Researcher: This site on a steroid-binding protein from Kickxellaceae mixes aromatic rings with charged side chains. How can a nanobody cover the oily surfaces without stranding polar groups away from water?

The target, possibly a single domain: MSSQKFTLRELQNYTGERKGERILLGLNGKVYDVSTGASFYGPGNGYSVFAGRDSTVGLARGSLLRSEMPGPGDAPTTMDRLSETEQKAALSWETRLKQKYPVVGVLVKESPEKEDQEEDQDEEPESS

The starting nanobody: EVQLVESGGGVVQPGGSLRLSCAASGFNLHFYLMSWVRQAPGKGPEWVSSIFGPVDYELYADSVKGRFTISRDNSKNTLYLQMNSLRPEDTALYYCAKDRRGRGVIERSSQGTLVTVSS

Modelled complex:
Amino acid sequence: MSSQKFTLRELQNYTGERKGERILLGLNGKVYDVSTGASFYGPGNGYSVFAGRDSTVGLARGSLLRSEMPGPGDAPTTMDRLSETEQKAALSWETRLKQKYPVVGVLVKESPEKEDQEEDQDEEPESS
Amino acid sequence: EVQLVESGGGVVQPGGSLRLSCAASGFNLHFYLMSWVRQAPGKGPEWVSSIFGPVDYELYADSVKGRFTISRDNSKNTLYLQMNSLRPEDTALYYCAKDRRGRGVIERSSQGTLVTVSS
Repeated sequence: MSSQKFTLRELQNYTGERKGERILLGLNGKVYDVSTGASFYGPGNGYSVFAGRDSTVGLARGSLLRSEMPGPGDAPTTMDRLSETEQKAALSWETRLKQKYPVVGVLVKESPEKEDQEEDQDEEPESS
Repeated sequence: EVQLVESGGGVVQPGGSLRLSCAASGFNLHFYLMSWVRQAPGKGPEWVSSIFGPVDYELYADSVKGRFTISRDNSKNTLYLQMNSLRPEDTALYYCAKDRRGRGVIERSSQGTLVTVSS
């Protein structure tokens, strides 16, 4: 059984803004399906900025600013980049999310080999 | 109608304690980032503390760390600020806010409650 892998670029598609699309949230390298928590994370709601994002830094620092969250081409945030106080906050969020929401995957960095498999990173061959 | 009503202010001696309350109506404060802000006489607003709803992630300005504690009671739709070891420089009008950006956004939408720490 492999966990589904999400790049941050793929994750950003899961905001609940499209009909039938799940609301997904990244935290500490894991991806949570928070669709049943739309009152928090759904479009226009108080924590909607985290939907479709690696929320680790934002939740750890109490920031709702998108500029403090990694962009679609960036690596997921790791806990060692957070202060001790921020790590405790992120772990508290993780504990609560695990109790309410299923983990449906893991965050991964965009790979040249993976991107090569889906786009032209290393001279896409012009085979016919 | 969204309303925030603060209470619990008063006059207190240095070193004293007060507990402020902020009763919310028209929305469920549980689903939003909530903040306390203060404004001292003749000064601009200063962010004091914030709390994220579903987890116990509390944020404090350096000037109040270790002395103030933010909390909420979701069953009463009420936000609290416990202020200990009060100093004359804590004298201000205190108000709560539904915080739309986090620590960088301060906008008053309520009357607040006055805290005076007399020395």

Modeller: Every structure and binding outcome here is a computational prediction, with no assay behind it. Numbering is sequential along each chain and follows no antibody scheme.

Researcher: The binder's Asp99, in CDR3, only grazes target Leu64. True or false: the D99F variant binds less tightly than the start.

Modeller: True, predicted binding is far weaker, and no reliable pose emerges. The loop may need a small or charged residue there, though that faint contact cannot explain the loss.

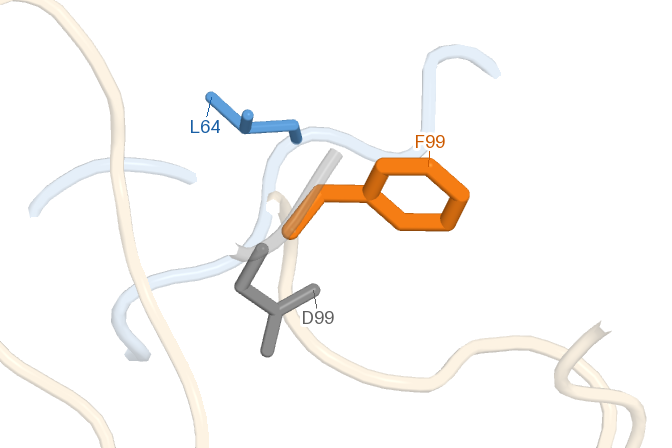
D99F is shown beside target Leu64, with the old side chain gray, the new one orange and target residues blue. Only one of the repeated predictions is pictured each time, with dashes for its possible hydrogen bonds; the text counts only contacts that most of the models share.

Researcher: Phe52 in CDR2 rests against target Tyr47, Leu59, Gly62 and Trp93. Is F52M worth it?

Modeller: Probably, yes. A gain in binding is predicted, making this variant the current lead. Methionine trades target Leu59 for Phe50 and keeps the rest. Its flexible chain may fit between the aromatics better than a rigid ring.

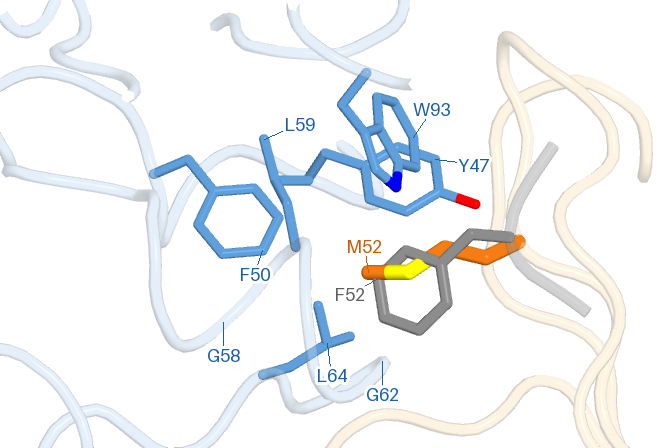
F52M is shown among target Tyr47, Phe50, Leu59 and Trp93.

Researcher: Binder Tyr57 touches target Ala89 and Trp93. Before I order Y57W, does it hurt binding?

Modeller: Yes, predicted binding suffers. Tryptophan keeps Ala89 but loses Trp93, perhaps because its larger ring cannot settle against that helix.

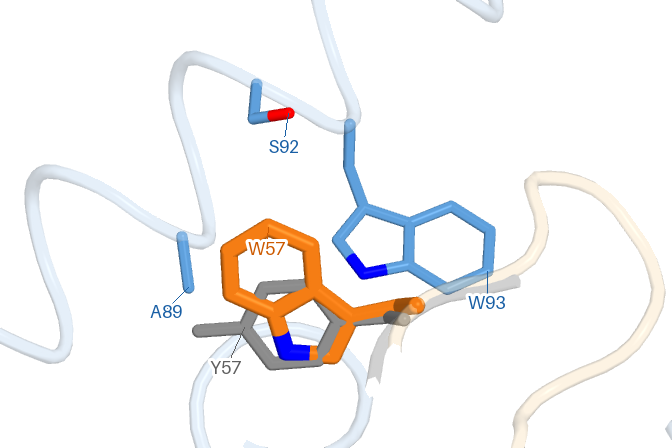
Y57W is shown beside target Ala89, Ser92 and Trp93.

Researcher: Leu33 in CDR1 contacts target Tyr47 and Leu64, while Val55 in CDR2 meets target Trp93 and Arg96. True or false: L33M with V55I weakens binding.

Modeller: False; predicted binding tightens, and both join the current lead. Met33 adds target Gly62, while Ile55 adds target Ser92 but loses a backbone hydrogen bond to Arg96. Binder Tyr57 gains a hydrogen bond to the backbone of target Ala60. Fuller packing may help, but neither mutation can be credited alone.

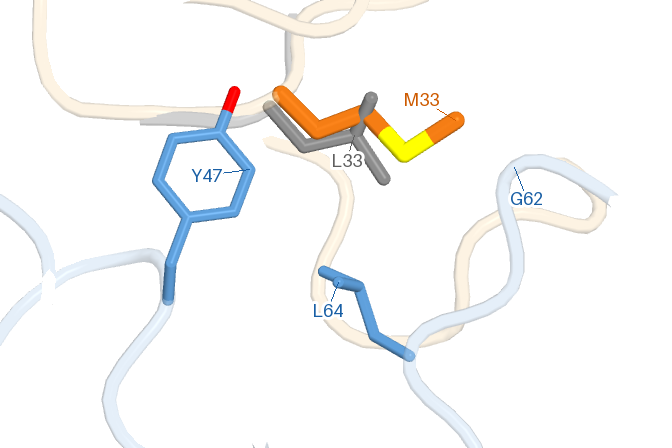
L33M is shown beside target Tyr47, Gly62 and Leu64.

Researcher: Binder Gly53 makes a backbone hydrogen bond to target Tyr47, and neighbouring Pro54 lies against target Phe40 and Trp93. Is G53N with P54M worthwhile?

Modeller: Probably not; binding is predicted to fall sharply, with no dependable pose. The larger side chains may crowd or reshape CDR2, and either could be responsible.

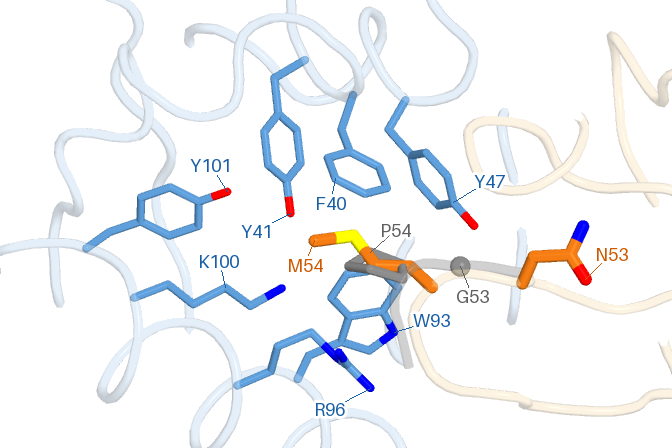
G53N and P54M are shown near target Phe40, Tyr47 and Trp93.

Researcher: Phe31 in CDR1 covers target Ser39 and Phe40. Before F31V goes on the order sheet, does it hurt?

Modeller: Yes, predicted binding suffers badly. Valine touches the same residues, so the contacts alone don't explain it. A broad ring probably covers them more completely.

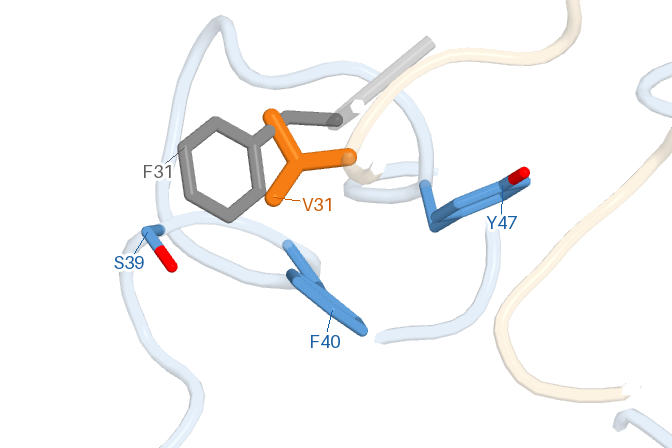
F31V is shown beside target Ser39, Phe40 and Tyr47.

Researcher: Binder Met52 nestles among target Tyr47, Phe50, Gly62 and Trp93. True or false: M52Y binds less tightly than the current lead.

Modeller: True, by a wide predicted margin. No trustworthy pose results, so I can only infer that a rigid ring with a hydroxyl suits this hydrophobic space poorly.

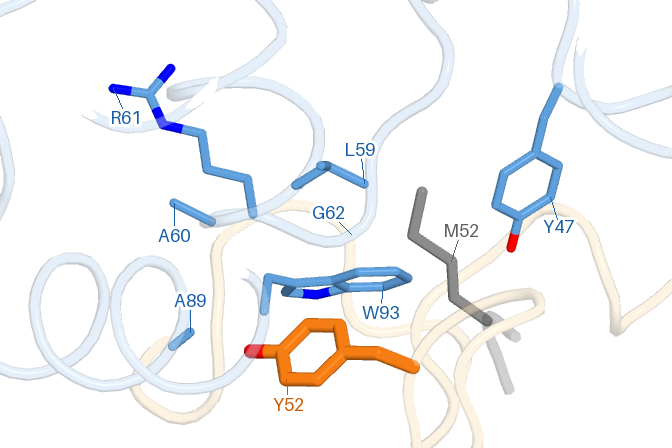
M52Y is shown among target Tyr47, Leu59, Gly62 and Trp93.

Researcher: Binder Pro54 meets target Phe40 and Trp93, and the binder's Leu59 touches target Gly62. Is P54G with L59I worth trying?

Modeller: Probably not; a steep fall is predicted. Gly54 merely brushes Phe40, and Ile59 skims target Arg61 and Gly62. Binder Met33 loses its backbone hydrogen bond to target Tyr47, and binder Ile55 leaves target Ser92. Glycine may loosen the loop, though the mutations' effects are inseparable.

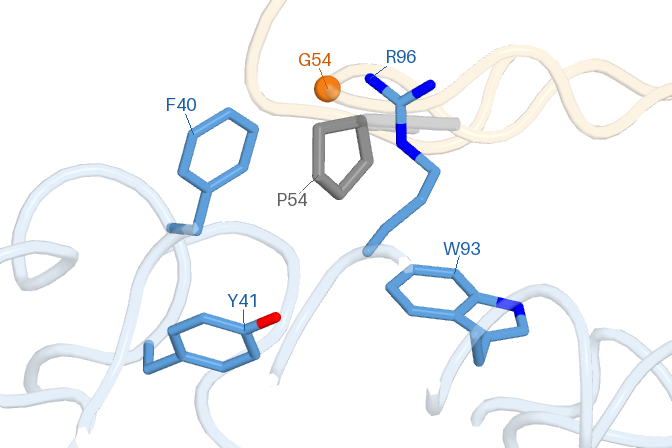
P54G is shown near target Phe40, Tyr41, Trp93 and Arg96.

Researcher: Binder Met52 still contacts target Tyr47, Phe50, Gly62 and Trp93. Before I order the reversal, M52F, does it hurt?

Modeller: Yes, modelled binding is far weaker. Phenylalanine adds target Leu59 and Leu64, but binder Ile55 loses target Ser92, and binder Tyr57 its bond to target Ala60. The ring may gain contacts by displacing its neighbours.

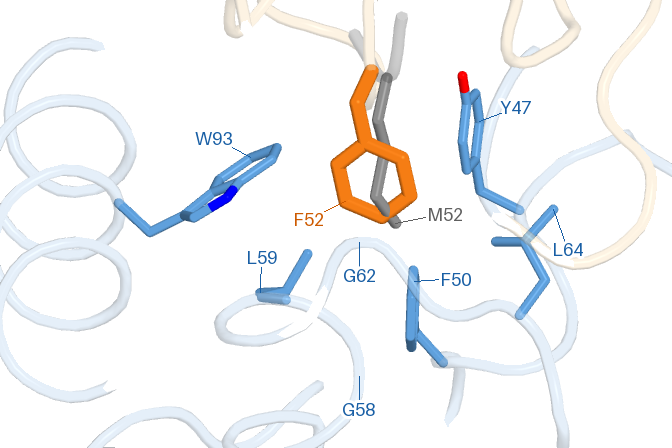
M52F is shown among target Tyr47, Phe50, Leu59, Leu64 and Trp93.

Researcher: F31G removes the binder's ring from target Ser39 and Phe40. True or false: binding weakens.

Modeller: True, and the predicted loss is large, with no credible pose. Glycine presumably leaves that patch uncovered and may make CDR1 floppier.

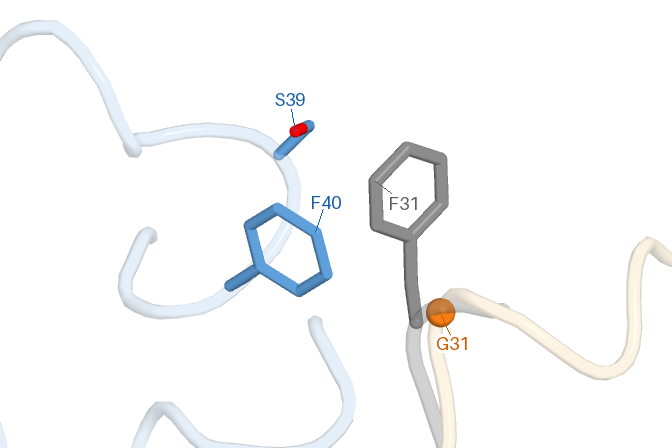
F31G is shown beside target Ser39 and Phe40.

Researcher: P54D puts a charge where the binder's proline touches target Phe40 and Trp93. Worth it?

Modeller: Probably, yes. Tighter binding is predicted, and this becomes the current lead. Asp54 keeps Phe40, hydrogen-bonds to target Tyr41 and Tyr101, and forms a salt bridge with target Lys100. Those partners plausibly repay the cost of taking a carboxylate out of water. Binder Arg103 also gains contact with target Ser63 and, despite their like charges, Arg61. The binder's Ile55 loses target Ser92, and its Tyr57 loses the bond to target Ala60.

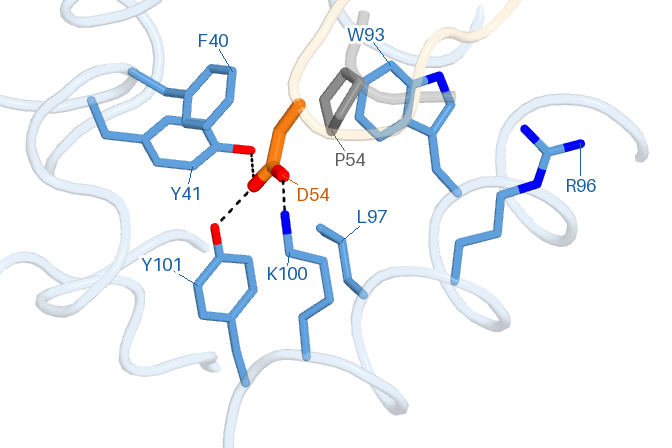
P54D is shown among target Phe40, Tyr41, Lys100 and Tyr101.

Researcher: F31S replaces the ring lying on target Ser39 and Phe40. Before I order it, does binding suffer?

Modeller: Yes, severely in the prediction. Serine hydrogen-bonds to the backbone of Ser39, and its own backbone bonds to that of target Gly46, while binder Arg103 stops packing against target Arg61. The new bonds apparently cannot replace aromatic packing.

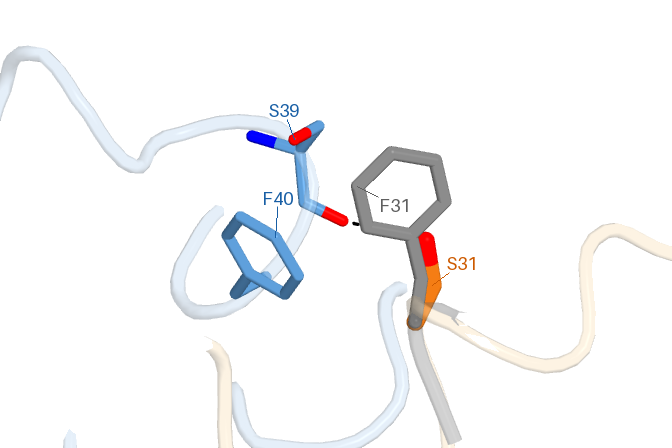
F31S is shown beside target Ser39 and Phe40.

Researcher: Binder Phe31 covers that same patch, and binder Tyr57 now contacts target Ala89, Ser92 and Trp93. True or false: F31L with Y57I binds less tightly.

Modeller: True, predicted binding drops. Leu31 keeps both partners, while Ile57 trades Ala89 for target Arg96. Binder Ile55 gains a backbone hydrogen bond to Arg96, but binder Tyr32 loses one to target Tyr47. Losing either ring could be the cause.

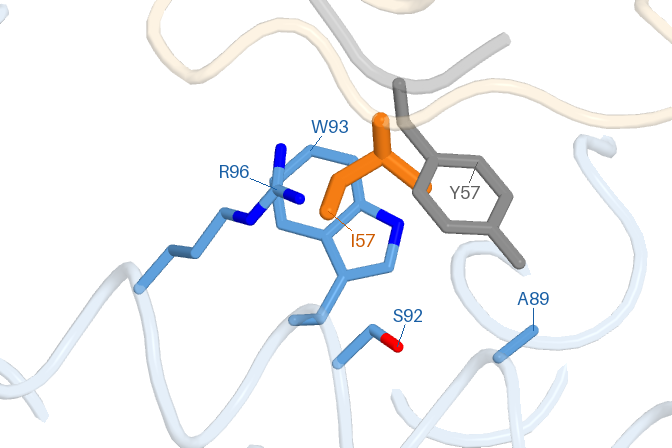
Y57I is shown beside target Ala89, Ser92, Trp93 and Arg96.

Researcher: I'm considering G53P, where the binder's backbone bonds to target Tyr47. Worth it?

Modeller: Probably not; binding is expected to fall greatly. Proline keeps that bond and presses against target Phe40 and Tyr47. However, binder Tyr32 and Met33 lose their backbone bonds to Tyr47, and Met33 its packing there, suggesting that bulk here dislodges CDR1.

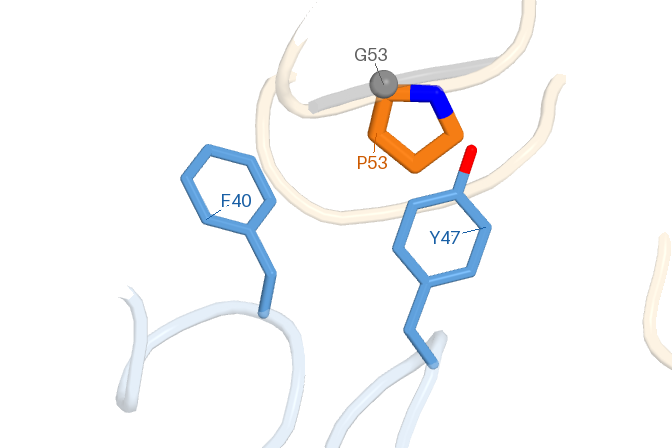
G53P is shown beside target Phe40 and Tyr47.

Researcher: Binder Ile55 touches target Trp93 and Arg96, and binder Tyr57 spans target Ala89, Ser92 and Trp93. Before I order I55W with Y57M, do they hurt?

Modeller: Yes, predicted binding suffers heavily. Trp55 adds target Leu97, but Met57 retains only Trp93. The binder also loses its Tyr32 bond to target Tyr47, its Met52 contact with target Phe50 and its Asp54 bond to target Tyr41. Together, the mutations may shift the whole interface.

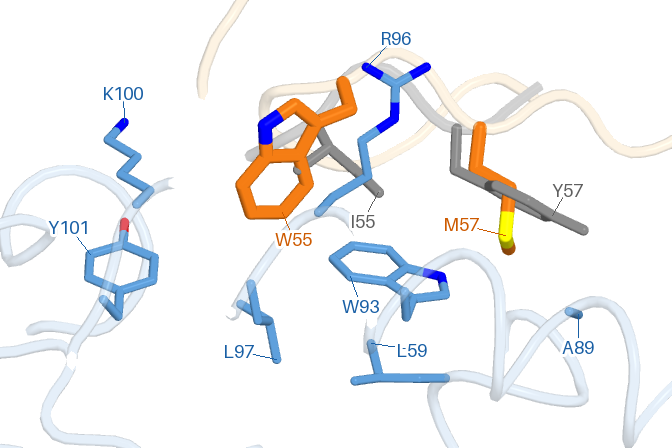
I55W and Y57M are shown near target Ala89, Trp93, Arg96 and Leu97.

Researcher: With Asp54 in the binder, its Met52 contacts target Phe50, Gly62 and Trp93. True or false: M52F weakens binding in this setting.

Modeller: True, a large loss is predicted. The ring adds target Tyr47 and Leu59, while binder Arg103 loses its packing against target Arg61. These contacts hardly explain the drop, though methionine's flexibility may again matter.

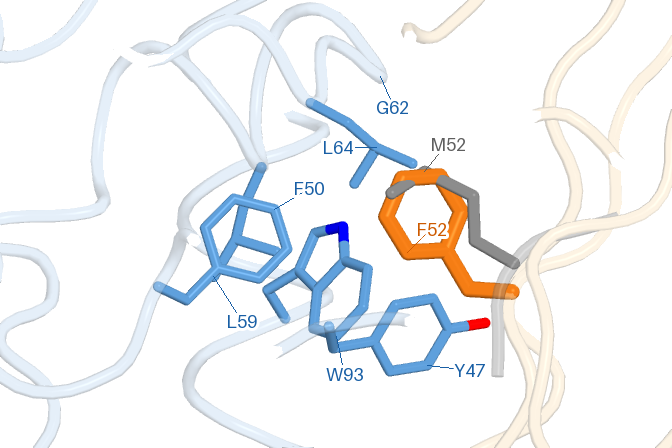
M52F is shown among target Tyr47, Phe50, Leu59 and Trp93.

Researcher: Which variant is best overall?

Modeller: The one carrying L33M, F52M, P54D and V55I. It is predicted to bind far better than the start, with a confidently modelled interface.

Its sequence: EVQLVESGGGVVQPGGSLRLSCAASGFNLHFYMMSWVRQAPGKGPEWVSSIMGDIDYELYADSVKGRFTISRDNSKNTLYLQMNSLRPEDTALYYCAKDRRGRGVIERSSQGTLVTVSS

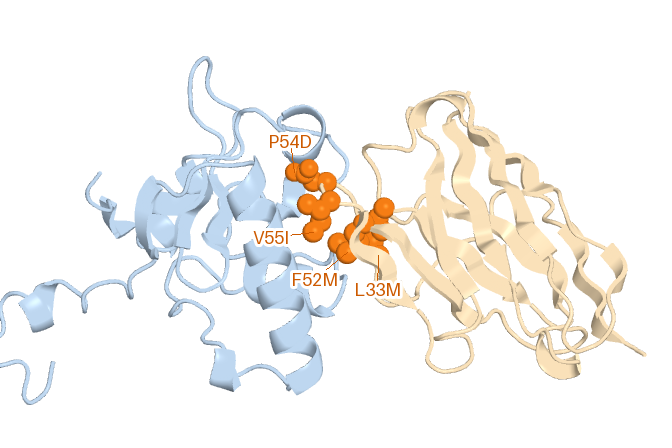
The final complex shows the target in pale blue, the binder in pale orange and the side chains from L33M, F52M, P54D and V55I as orange spheres.

Researcher: What does this target want from a binder?

Modeller: The predictions favor an aromatic ring at binder position 31 over target Ser39 and Phe40, flexible methionine at 52 against target Phe50 and Trp93, and aspartate at 54 facing target Tyr41, Lys100 and Tyr101. They also favor binder Tyr57 along the helix bearing target Trp93, and the hydrophobic binder pair Met33 and Ile55, supported only together. Binder Gly53 appears to leave room for the backbone hydrogen bonds around target Tyr47.

On the binder, they argue against small residues at 31, rings at 52, bulk at 53, tryptophan at 57 and phenylalanine at 99. Extra contacts are no guarantee of better predicted binding, particularly when they disturb the bonds to target Tyr47.